# Side-chain changes in an antibody against a Bacteroidota carrier domain

The target is a carrier domain-containing protein from Bacteroidota, possibly just one domain of it.

Target sequence: METETVTEKSLRRNLYRVLRKTGVTRDNICLTASFYEDLNFDNIDWTIFIHYLERIFNIRIKDEELNSFSNVNDTLLYLRGELVYSSN

Starting antibody Fv, numbered sequentially along each chain: VH: QVQLVQSGAEVKKPGASVKVSCKASGYTFTRSSINWVRQATGQGLEWMGWMIPLIGRTGYAQKFQGRVTMTRNTSISTAYMELSSLRSEDTAVYYCARDDSRRSGRNITTLDVWGQGTTVTVSS VL: QSVLTQPPSVSAAPGQKVTISCSGSSSNIGVNKFYWYQQLPGTAPKLLIYSNNKRPSGIPDRFSGSKSGTSATLGITGLQTGDEADYYCGTQGISGSLHVVFGGGTKLTVL

Modelled complex:
Amino acid sequence: METETVTEKSLRRNLYRVLRKTGVTRDNICLTASFYEDLNFDNIDWTIFIHYLERIFNIRIKDEELNSFSNVNDTLLYLRGELVYSSN
Amino acid sequence: QVQLVQSGAEVKKPGASVKVSCKASGYTFTRSSINWVRQATGQGLEWMGWMIPLIGRTGYAQKFQGRVTMTRNTSISTAYMELSSLRSEDTAVYYCARDDSRRSGRNITTLDVWGQGTTVTVSS
Amino acid sequence: QSVLTQPPSVSAAPGQKVTISCSGSSSNIGVNKFYWYQQLPGTAPKLLIYSNNKRPSGIPDRFSGSKSGTSATLGITGLQTGDEADYYCGTQGISGSLHVVFGGGTKLTVL
């Protein structure tokens, strides 16, 4: 209860794996990193990221939800919400 | 050095399909996307869609949705565009073009290298 | 939905300057980056200007680009007869979109 759950640690690890699959180096990944300003994503990078995100987490992200993703933490919070719903 | 080389001219009858190839060399094929653009004689450029070789994802212009399929074979660095149910209005030069903007930040280049074009003639 | 409007033709004498306009009509075009392509007769298009105002290697500095709101301008100074071509503006869609929109093209005649 003082620590992140095993499931939440798994989400963060897998999210970081997705980021590395787009070509982001481990040294550049942190929760506050913005996709455009800090990670230098363009639209191709973004499309690859969403593709791997959906596959690794077995989810479908609606187009209107994509506008809420500006940094790594926004994405992690979204995944936490999806996992809570699915596990119930 | 960076080069896109397309397959040769095609003559087709209405109702047939055509598949144009685009072989990439001089760069890492999976680091970019390939777009397909056509141009009828005396007309402007018409964007058809994009394909990302790394993951095989595509996005098509609404006009071509349902008739076009864009694919690739990464082992031979080749992209393909197939257009079905051909009509005379599909007579055009078909181009592939590279979008090399991945992780470029603010200095994005797009459609920076073009193939030589493939003439497709649809006639009865 | 995006439409990019270009004049059908422009002309000027050798050594003169010409500008080619490209006007957007959709509400989100103001955030897009503009590109310019030169198509010499019988050839494939060639990237001339990217990201509003940048030149690829090998493009002389007498070609320039600018953007103001939903409009872009291609400038060509020191016109040469070899500049006679069709010129297309293009834009990439808003963030998260890979769709490309081309203008209708402008035929440049060097008189």
């Amino acid at each position: 209860m003082e620590t992140e759950t095993v499931t939440e640690k798994s989400l963060r690890r897998n999210l970081y794996r997705v980021l590395r699959k787009t070509g982001v180096t481990r040294d550049n990944i942190c929760l506050t990193a913005s996709f455009y300003e800090d990670l230098n994503f363009d639209n191709i990078d973004w499309t690859i990221f969403i593709h791997y995100l959906e596959r690794i987490f077995n989810i479908r992200i609606k187009d209107e939800e994509l506008n809420s993703f500006s940094n790594v933490n926004d994405t992690l919070l979204y995944l936490r919400g999806e996992l809570v719903y699915s596990s119930n | 050095q960076v080069q896109l080389v397309q397959s040769g001219a095609e003559v087709k009858k209405p109702g047939a399909s055509v598949k144009v190839s685009c072989k990439a060399s001089g760069y890492t094929f999976t680091r970019s996307s390939i777009n397909w653009v056509r141009q009828a004689t005396g007309q402007g450029l018409e964007w058809m869609g994009w394909m990302i070789p790394l993951i095989g994802r595509t996005g098509y212009a609404q006009k071509f949705q349902g008739r076009v399929t864009m694919t690739r074979n990464t082992s031979i660095s080749t992209a393909y565009m197939e257009l079905s149910s051909l009509r005379s209005e599909d007579t055009a030069v078909y181009y592939c073009a590279r979008d090399d903007s991945r992780r470029s930040g603010r200095n994005i280049t797009t459609l920076d290298v073009w193939g030589q074009g493939t003439t497709v003639t649809v006639s009865s | 939905q995006s439409v990019l409007t270009q004049p059908p033709s422009v002309s000027a004498a050798p050594g003169q300057k010409v500008t080619i306009s490209c006007s957007g009509s959709s509400s989100n075009i103001g955030v897009n980056k503009f590109y310019w392509y030169q198509q010499l007769p019988g050839t494939a298009p060639k990237l001339l200007i990217y990201s509003n105002n940048k030149r690829p290697s090998g493009i002389p500095d007498r070609f320039s680009g600018s953007k103001s709101g939903t409009s872009a301008t291609l400038g060509i100074t020191g016109l040469q007869t070899g500049d006679e071509a069709d010129y297309y503006c293009g834009t990439q869609g808003i963030s998260g979109s890979l769709h490309v929109v081309f203008g209708g093209g402008t035929k440049l005649t060097v008189l």

All structures and outcomes here are computed rather than measured, so read every effect on binding as a prediction.

## Round 1: Heavy-chain R102L

Can leucine replace this CDR-H3 arginine?

Result: The change is predicted to weaken binding greatly. R102 forms a salt bridge with target D45, hydrogen-bonds to T22 and D42, and lies against I44 and I48. The variant cannot be placed reliably, but losing arginine's charge and reach is a plausible cause.

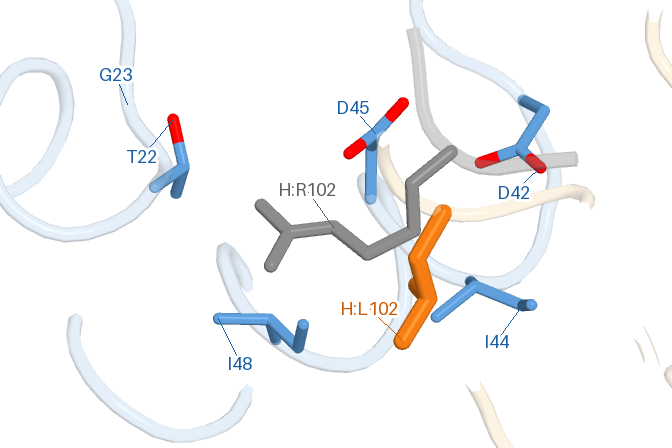
Heavy-chain R102L laid onto the parent's pose, with the old side chain gray, the new one orange, and target residues including T22, D42 and D45 blue. In every panel, a dashed line is a polar contact in that particular model; the text follows the consensus of the predictions, so the two can differ.

## Round 2: Light-chain G96Y

What happens when a CDR-L3 glycine becomes tyrosine?

Result: It underperforms the parent in silico. Glycine only grazes target N43, and the variant's pose is uncertain, so the contacts leave the drop unexplained.

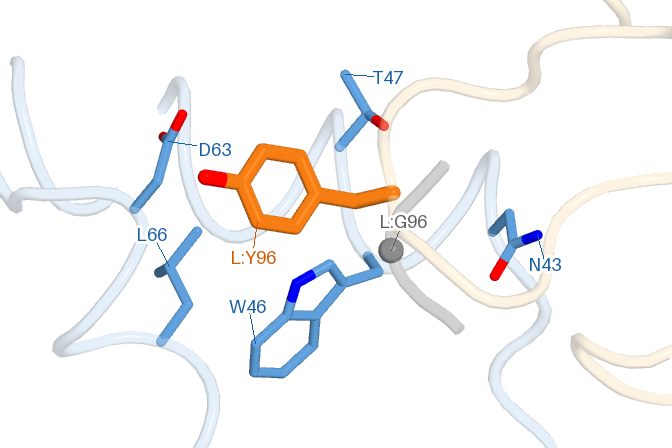
Light-chain G96Y overlaid on the parent's pose, with target N43, W46 and L66.

## Round 3: Heavy-chain S101V

How does valine compare with serine in CDR-H3?

Result: Predicted binding weakens sharply. Serine hydrogen-bonds to target D42. No dependable pose emerges for valine, which lacks the hydroxyl and probably makes a poor neighbor for that acid.

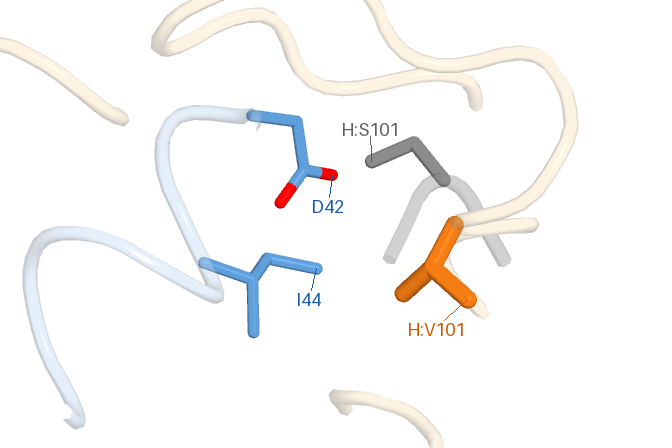
Heavy-chain S101V on the parent's pose, with target D42 and I44.

## Round 4: Light-chain L98I

What does swapping a CDR-L3 leucine for its isomer do?

Result: The variant underperforms badly in silico. Leucine rests against target N43 and I44. Isoleucine is similarly hydrophobic but branches nearer the backbone, suggesting that shape matters, although there is no trustworthy pose to check.

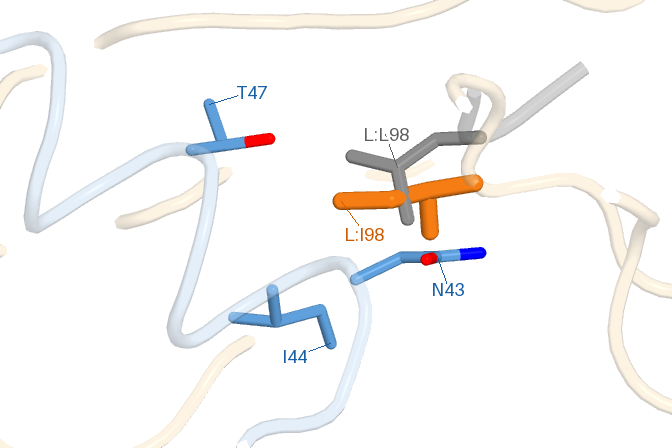
Light-chain L98I with target N43, I44 and T47.

## Round 5: Heavy-chain D99L

What if a CDR-H3 aspartate becomes leucine?

Result: D99L outperforms the parent in silico and is carried forward. Aspartate scarcely reaches target I44, whereas leucine packs against it, plausibly giving that hydrophobic side chain a better partner than a charge. Heavy-chain R102 gives up its I44 contact, and heavy-chain R31 gains a hydrogen bond to the target's T22 backbone.

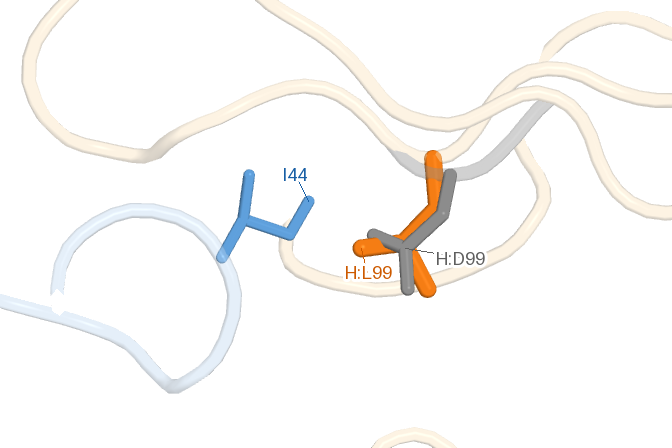
Heavy-chain D99L with target I44.

## Round 6: Heavy-chain I52Q

Can glutamine take an isoleucine's place in CDR-H2?

Result: The change is predicted to weaken binding severely. Isoleucine sits against target T47 and I48. The variant has no reliable pose, but a polar amide probably suits this largely nonpolar helix surface poorly.

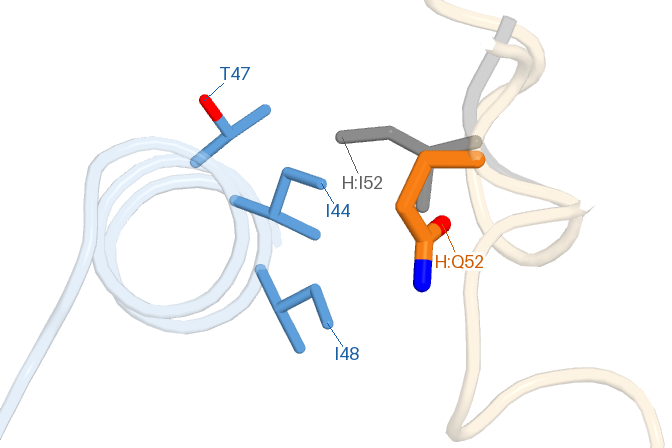
Heavy-chain I52Q with target I44, T47 and I48.

## Round 7: Light-chain G96R

How does arginine fare in place of the CDR-L3 glycine?

Result: It is predicted to strengthen binding and joins D99L in the parent. Where glycine brushes target N43, arginine lies against Y36 and W46 and hydrogen-bonds to the backbones of L66 and F69. Its long stem and hydrogen-donating tip appear to suit this mix of rings and backbone carbonyls. Heavy-chain R102 also gains contact with target N40.

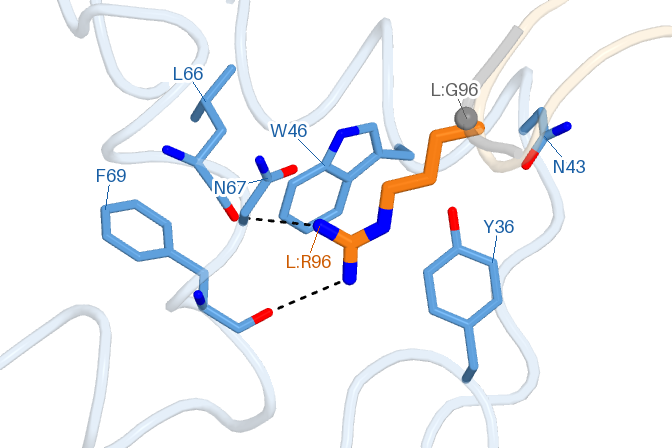
Light-chain G96R with target Y36, W46, L66 and F69.

## Round 8: Heavy-chain L99E

What does glutamate do in place of the new CDR-H3 leucine?

Result: It underperforms by a wide margin in silico. Leucine covers target I44, while the variant's placement is uncertain. With both acids trailing leucine, this site seems to prefer a hydrophobic group to a negative charge.

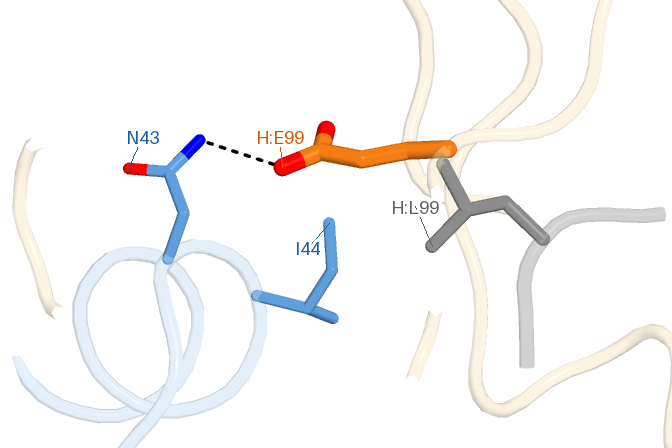
Heavy-chain L99E with target N43 and I44.

## Round 9: Heavy-chain I55L

Does moving a side-chain branch matter in CDR-H2?

Result: Leucine is predicted to weaken binding. It keeps isoleucine's contacts with target I48, H51 and Y52 but misses T47, which may account for the decline. Light-chain R96 also loses target Y36, although heavy-chain R103 gains a hydrogen bond to the target's G23 backbone.

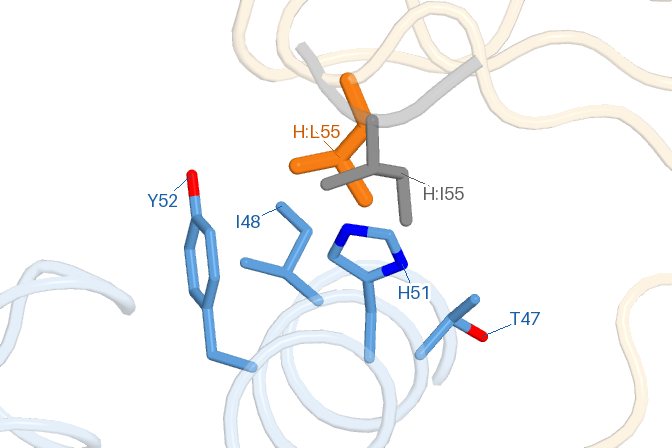
Heavy-chain I55L with target T47, I48, H51 and Y52.

## Round 10: Light-chain S97T

What does an extra methyl group do in CDR-L3?

Result: Predicted binding is about the same, and the parent keeps serine. Both residues hydrogen-bond to target N43 through their own backbone, which likely explains the tolerance. Heavy-chain R102 loses its packing against target N40 at little apparent cost.

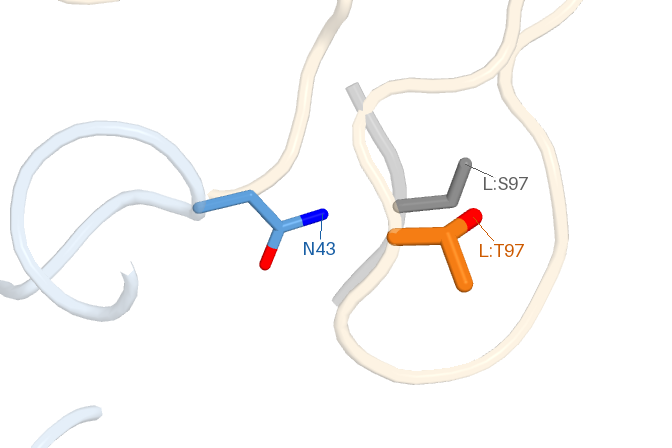
Light-chain S97T with target N43.

## Round 11: Heavy-chain I52S

How does a small serine compare with isoleucine in CDR-H2?

Result: In silico, it underperforms heavily. The pose is unresolved, but serine offers little to replace isoleucine's packing against target T47 and I48. Together with I52Q, this suggests a need for nonpolar bulk.

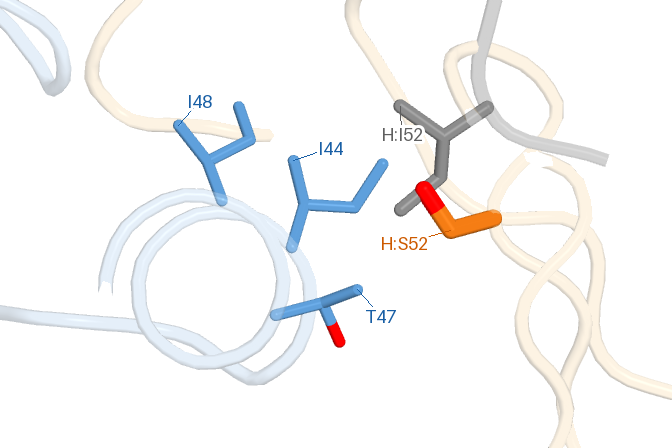
Heavy-chain I52S with target I44, T47 and I48.

## Round 12: Heavy-chain D100V

What if another CDR-H3 aspartate turns hydrophobic?

Result: The variant roughly matches the parent in silico and is not kept. Both residues only skim target D42 and I44, so valine probably has little to bury. Heavy-chain R103 trades its salt bridge with target D45 for contact with V24 and a hydrogen bond to the G23 backbone.

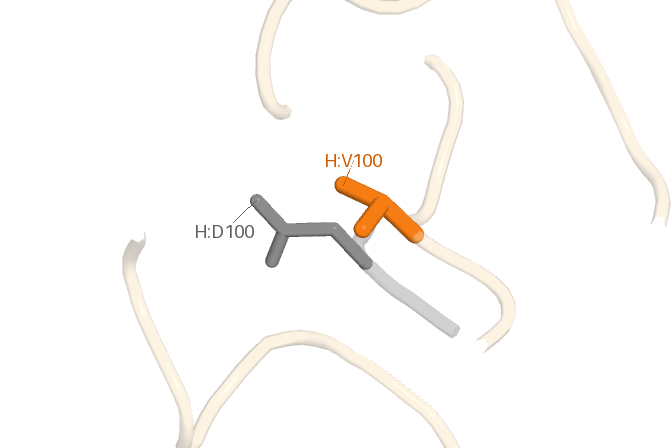
Heavy-chain D100V, with no target residue near enough to draw.

## Round 13: Heavy-chain I55R

Can arginine replace this CDR-H2 isoleucine?

Result: Binding is predicted to weaken greatly. Isoleucine fits against target T47, I48, H51 and Y52. A long, charged side chain may disrupt that fit, though the variant yields no convincing pose.

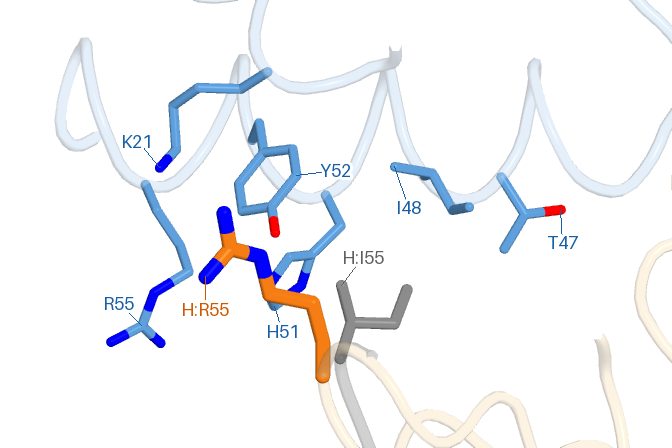
Heavy-chain I55R overlaid on the parent's pose, with target T47, I48, H51 and Y52.

## Round 14: Heavy-chain R31F

What happens when a CDR-H1 arginine becomes phenylalanine?

Result: Predicted binding hardly moves, so arginine stays. Its hydrogen bond to the target's T22 backbone gives way to a glancing contact with I44. Heavy-chain R103 may compensate by bonding to and packing against T22, though it loses its hydrogen bond to target L39 and its packing against D45.

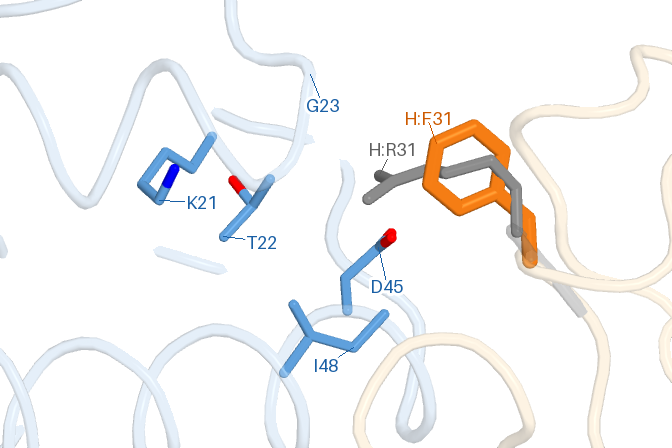
Heavy-chain R31F with target K21, T22 and G23.

## Round 15: Heavy-chain S33R

How does arginine compare with serine in CDR-H1?

Result: It underperforms drastically in silico. Serine makes only slight contact with target I44. The variant cannot be positioned with confidence, but arginine may be too large or too polar for this spot.

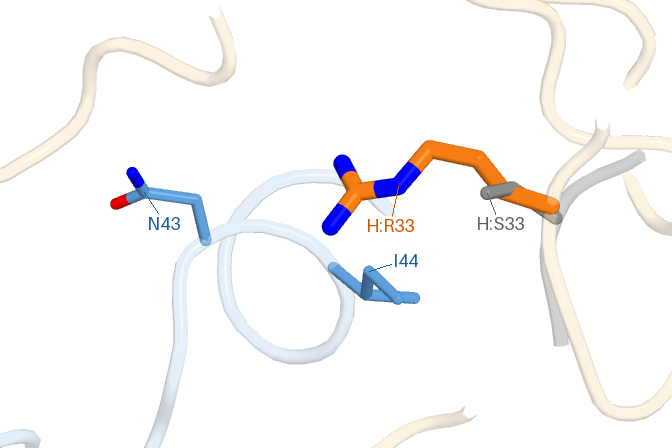
Heavy-chain S33R with target N43 and I44.

## Round 16: Heavy-chain S33A

How does alanine compare with the same serine?

Result: S33A outperforms the parent in silico and is carried forward. Alanine turns a marginal touch on target I44 into packing, suggesting that a small nonpolar group fits well. Heavy-chain R57 also gains a salt bridge with target E54, which may contribute.

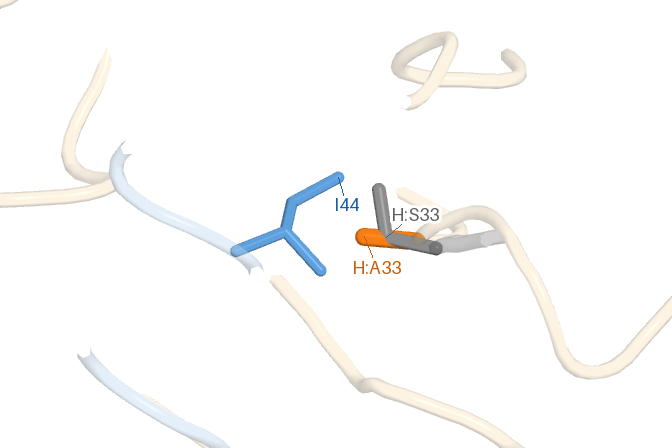
Heavy-chain S33A with target I44.

## Round 17: Light-chain R96Y

Can tyrosine stand in for the CDR-L3 arginine?

Result: The change is predicted to weaken binding. Tyrosine still meets target Y36 and W46 and adds N67, but lacks the hydrogen bonds to the L66 and F69 backbones, a likely cost. Heavy-chain R57 also loses contact with target H51.

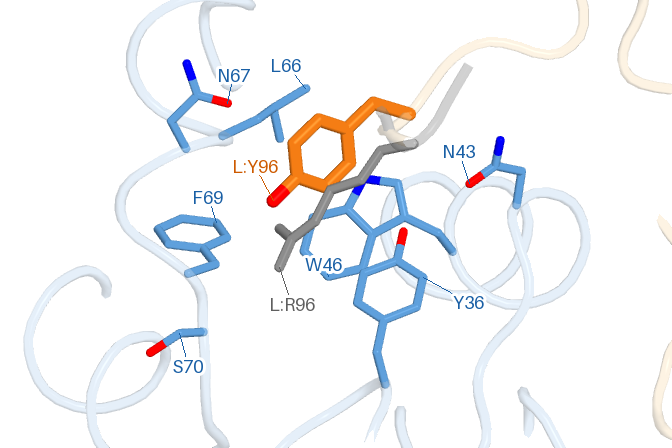
Light-chain R96Y with target Y36, W46, L66, N67 and F69.

## Round 18: Light-chain R96F

What does phenylalanine do at that position?

Result: It underperforms the parent in silico. Of arginine's target contacts, only W46 remains. Neither aromatic replacement keeps the backbone hydrogen bonds, supporting the idea that arginine's tip matters.

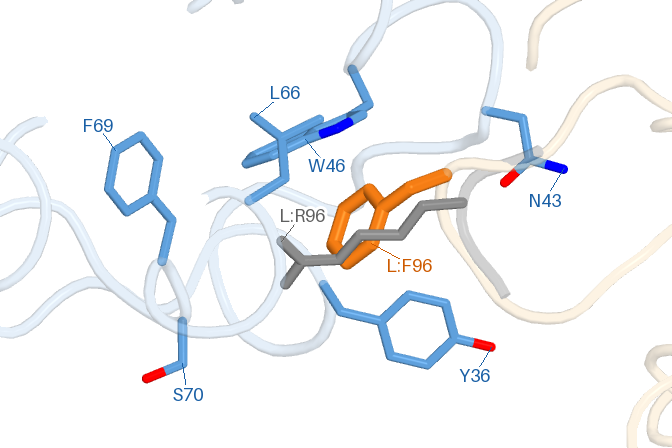
Light-chain R96F with target Y36, W46, L66 and F69.

## Heavy-chain S33A + heavy-chain D99L + light-chain G96R

The best design carries these three changes and far outperforms the start in silico. Confidence in its modeled interface is moderate.

Final sequence: VH: QVQLVQSGAEVKKPGASVKVSCKASGYTFTRSAINWVRQATGQGLEWMGWMIPLIGRTGYAQKFQGRVTMTRNTSISTAYMELSSLRSEDTAVYYCARLDSRRSGRNITTLDVWGQGTTVTVSS VL: QSVLTQPPSVSAAPGQKVTISCSGSSSNIGVNKFYWYQQLPGTAPKLLIYSNNKRPSGIPDRFSGSKSGTSATLGITGLQTGDEADYYCGTQGISRSLHVVFGGGTKLTVL

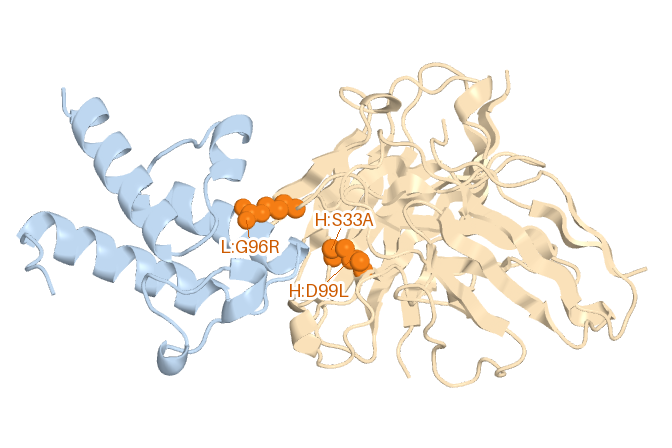
The final complex, with the target pale blue, the binder pale orange, and side chains that differ from the start as orange spheres.

## What this target wants from a binder

The predictions favor well-fitted nonpolar side chains along the target's helical surface. Around target I44, that means a small alanine at heavy-chain 33 and leucines at heavy-chain 99 and light-chain 98. Heavy-chain I52 and I55 cover the patch formed by target T47, I48, H51 and Y52, alongside the untested heavy-chain W50 and L54.

Around this core, they favor hydrogen-bond donors and positive charge. Light-chain R96 reaches past target Y36 and W46 to the L66 and F69 backbones. Heavy-chain S101 and R102 are preferred to the hydrophobic replacements tried, with R102 bonding to target N40, F41 and D42 in the final model. Heavy-chain R103 and R57 pair with target D45 and E54 respectively, though neither is varied here.

The predictions argue against polar residues at heavy-chain 52, acids at heavy-chain 99, arginine at heavy-chain 33 or 55, and tyrosine or phenylalanine at light-chain 96. Light-chain 97 and heavy-chain 31 and 100 tolerate the changes tried. At heavy-chain 55 and light-chain 98, even exchanging leucine and isoleucine is predicted to weaken binding.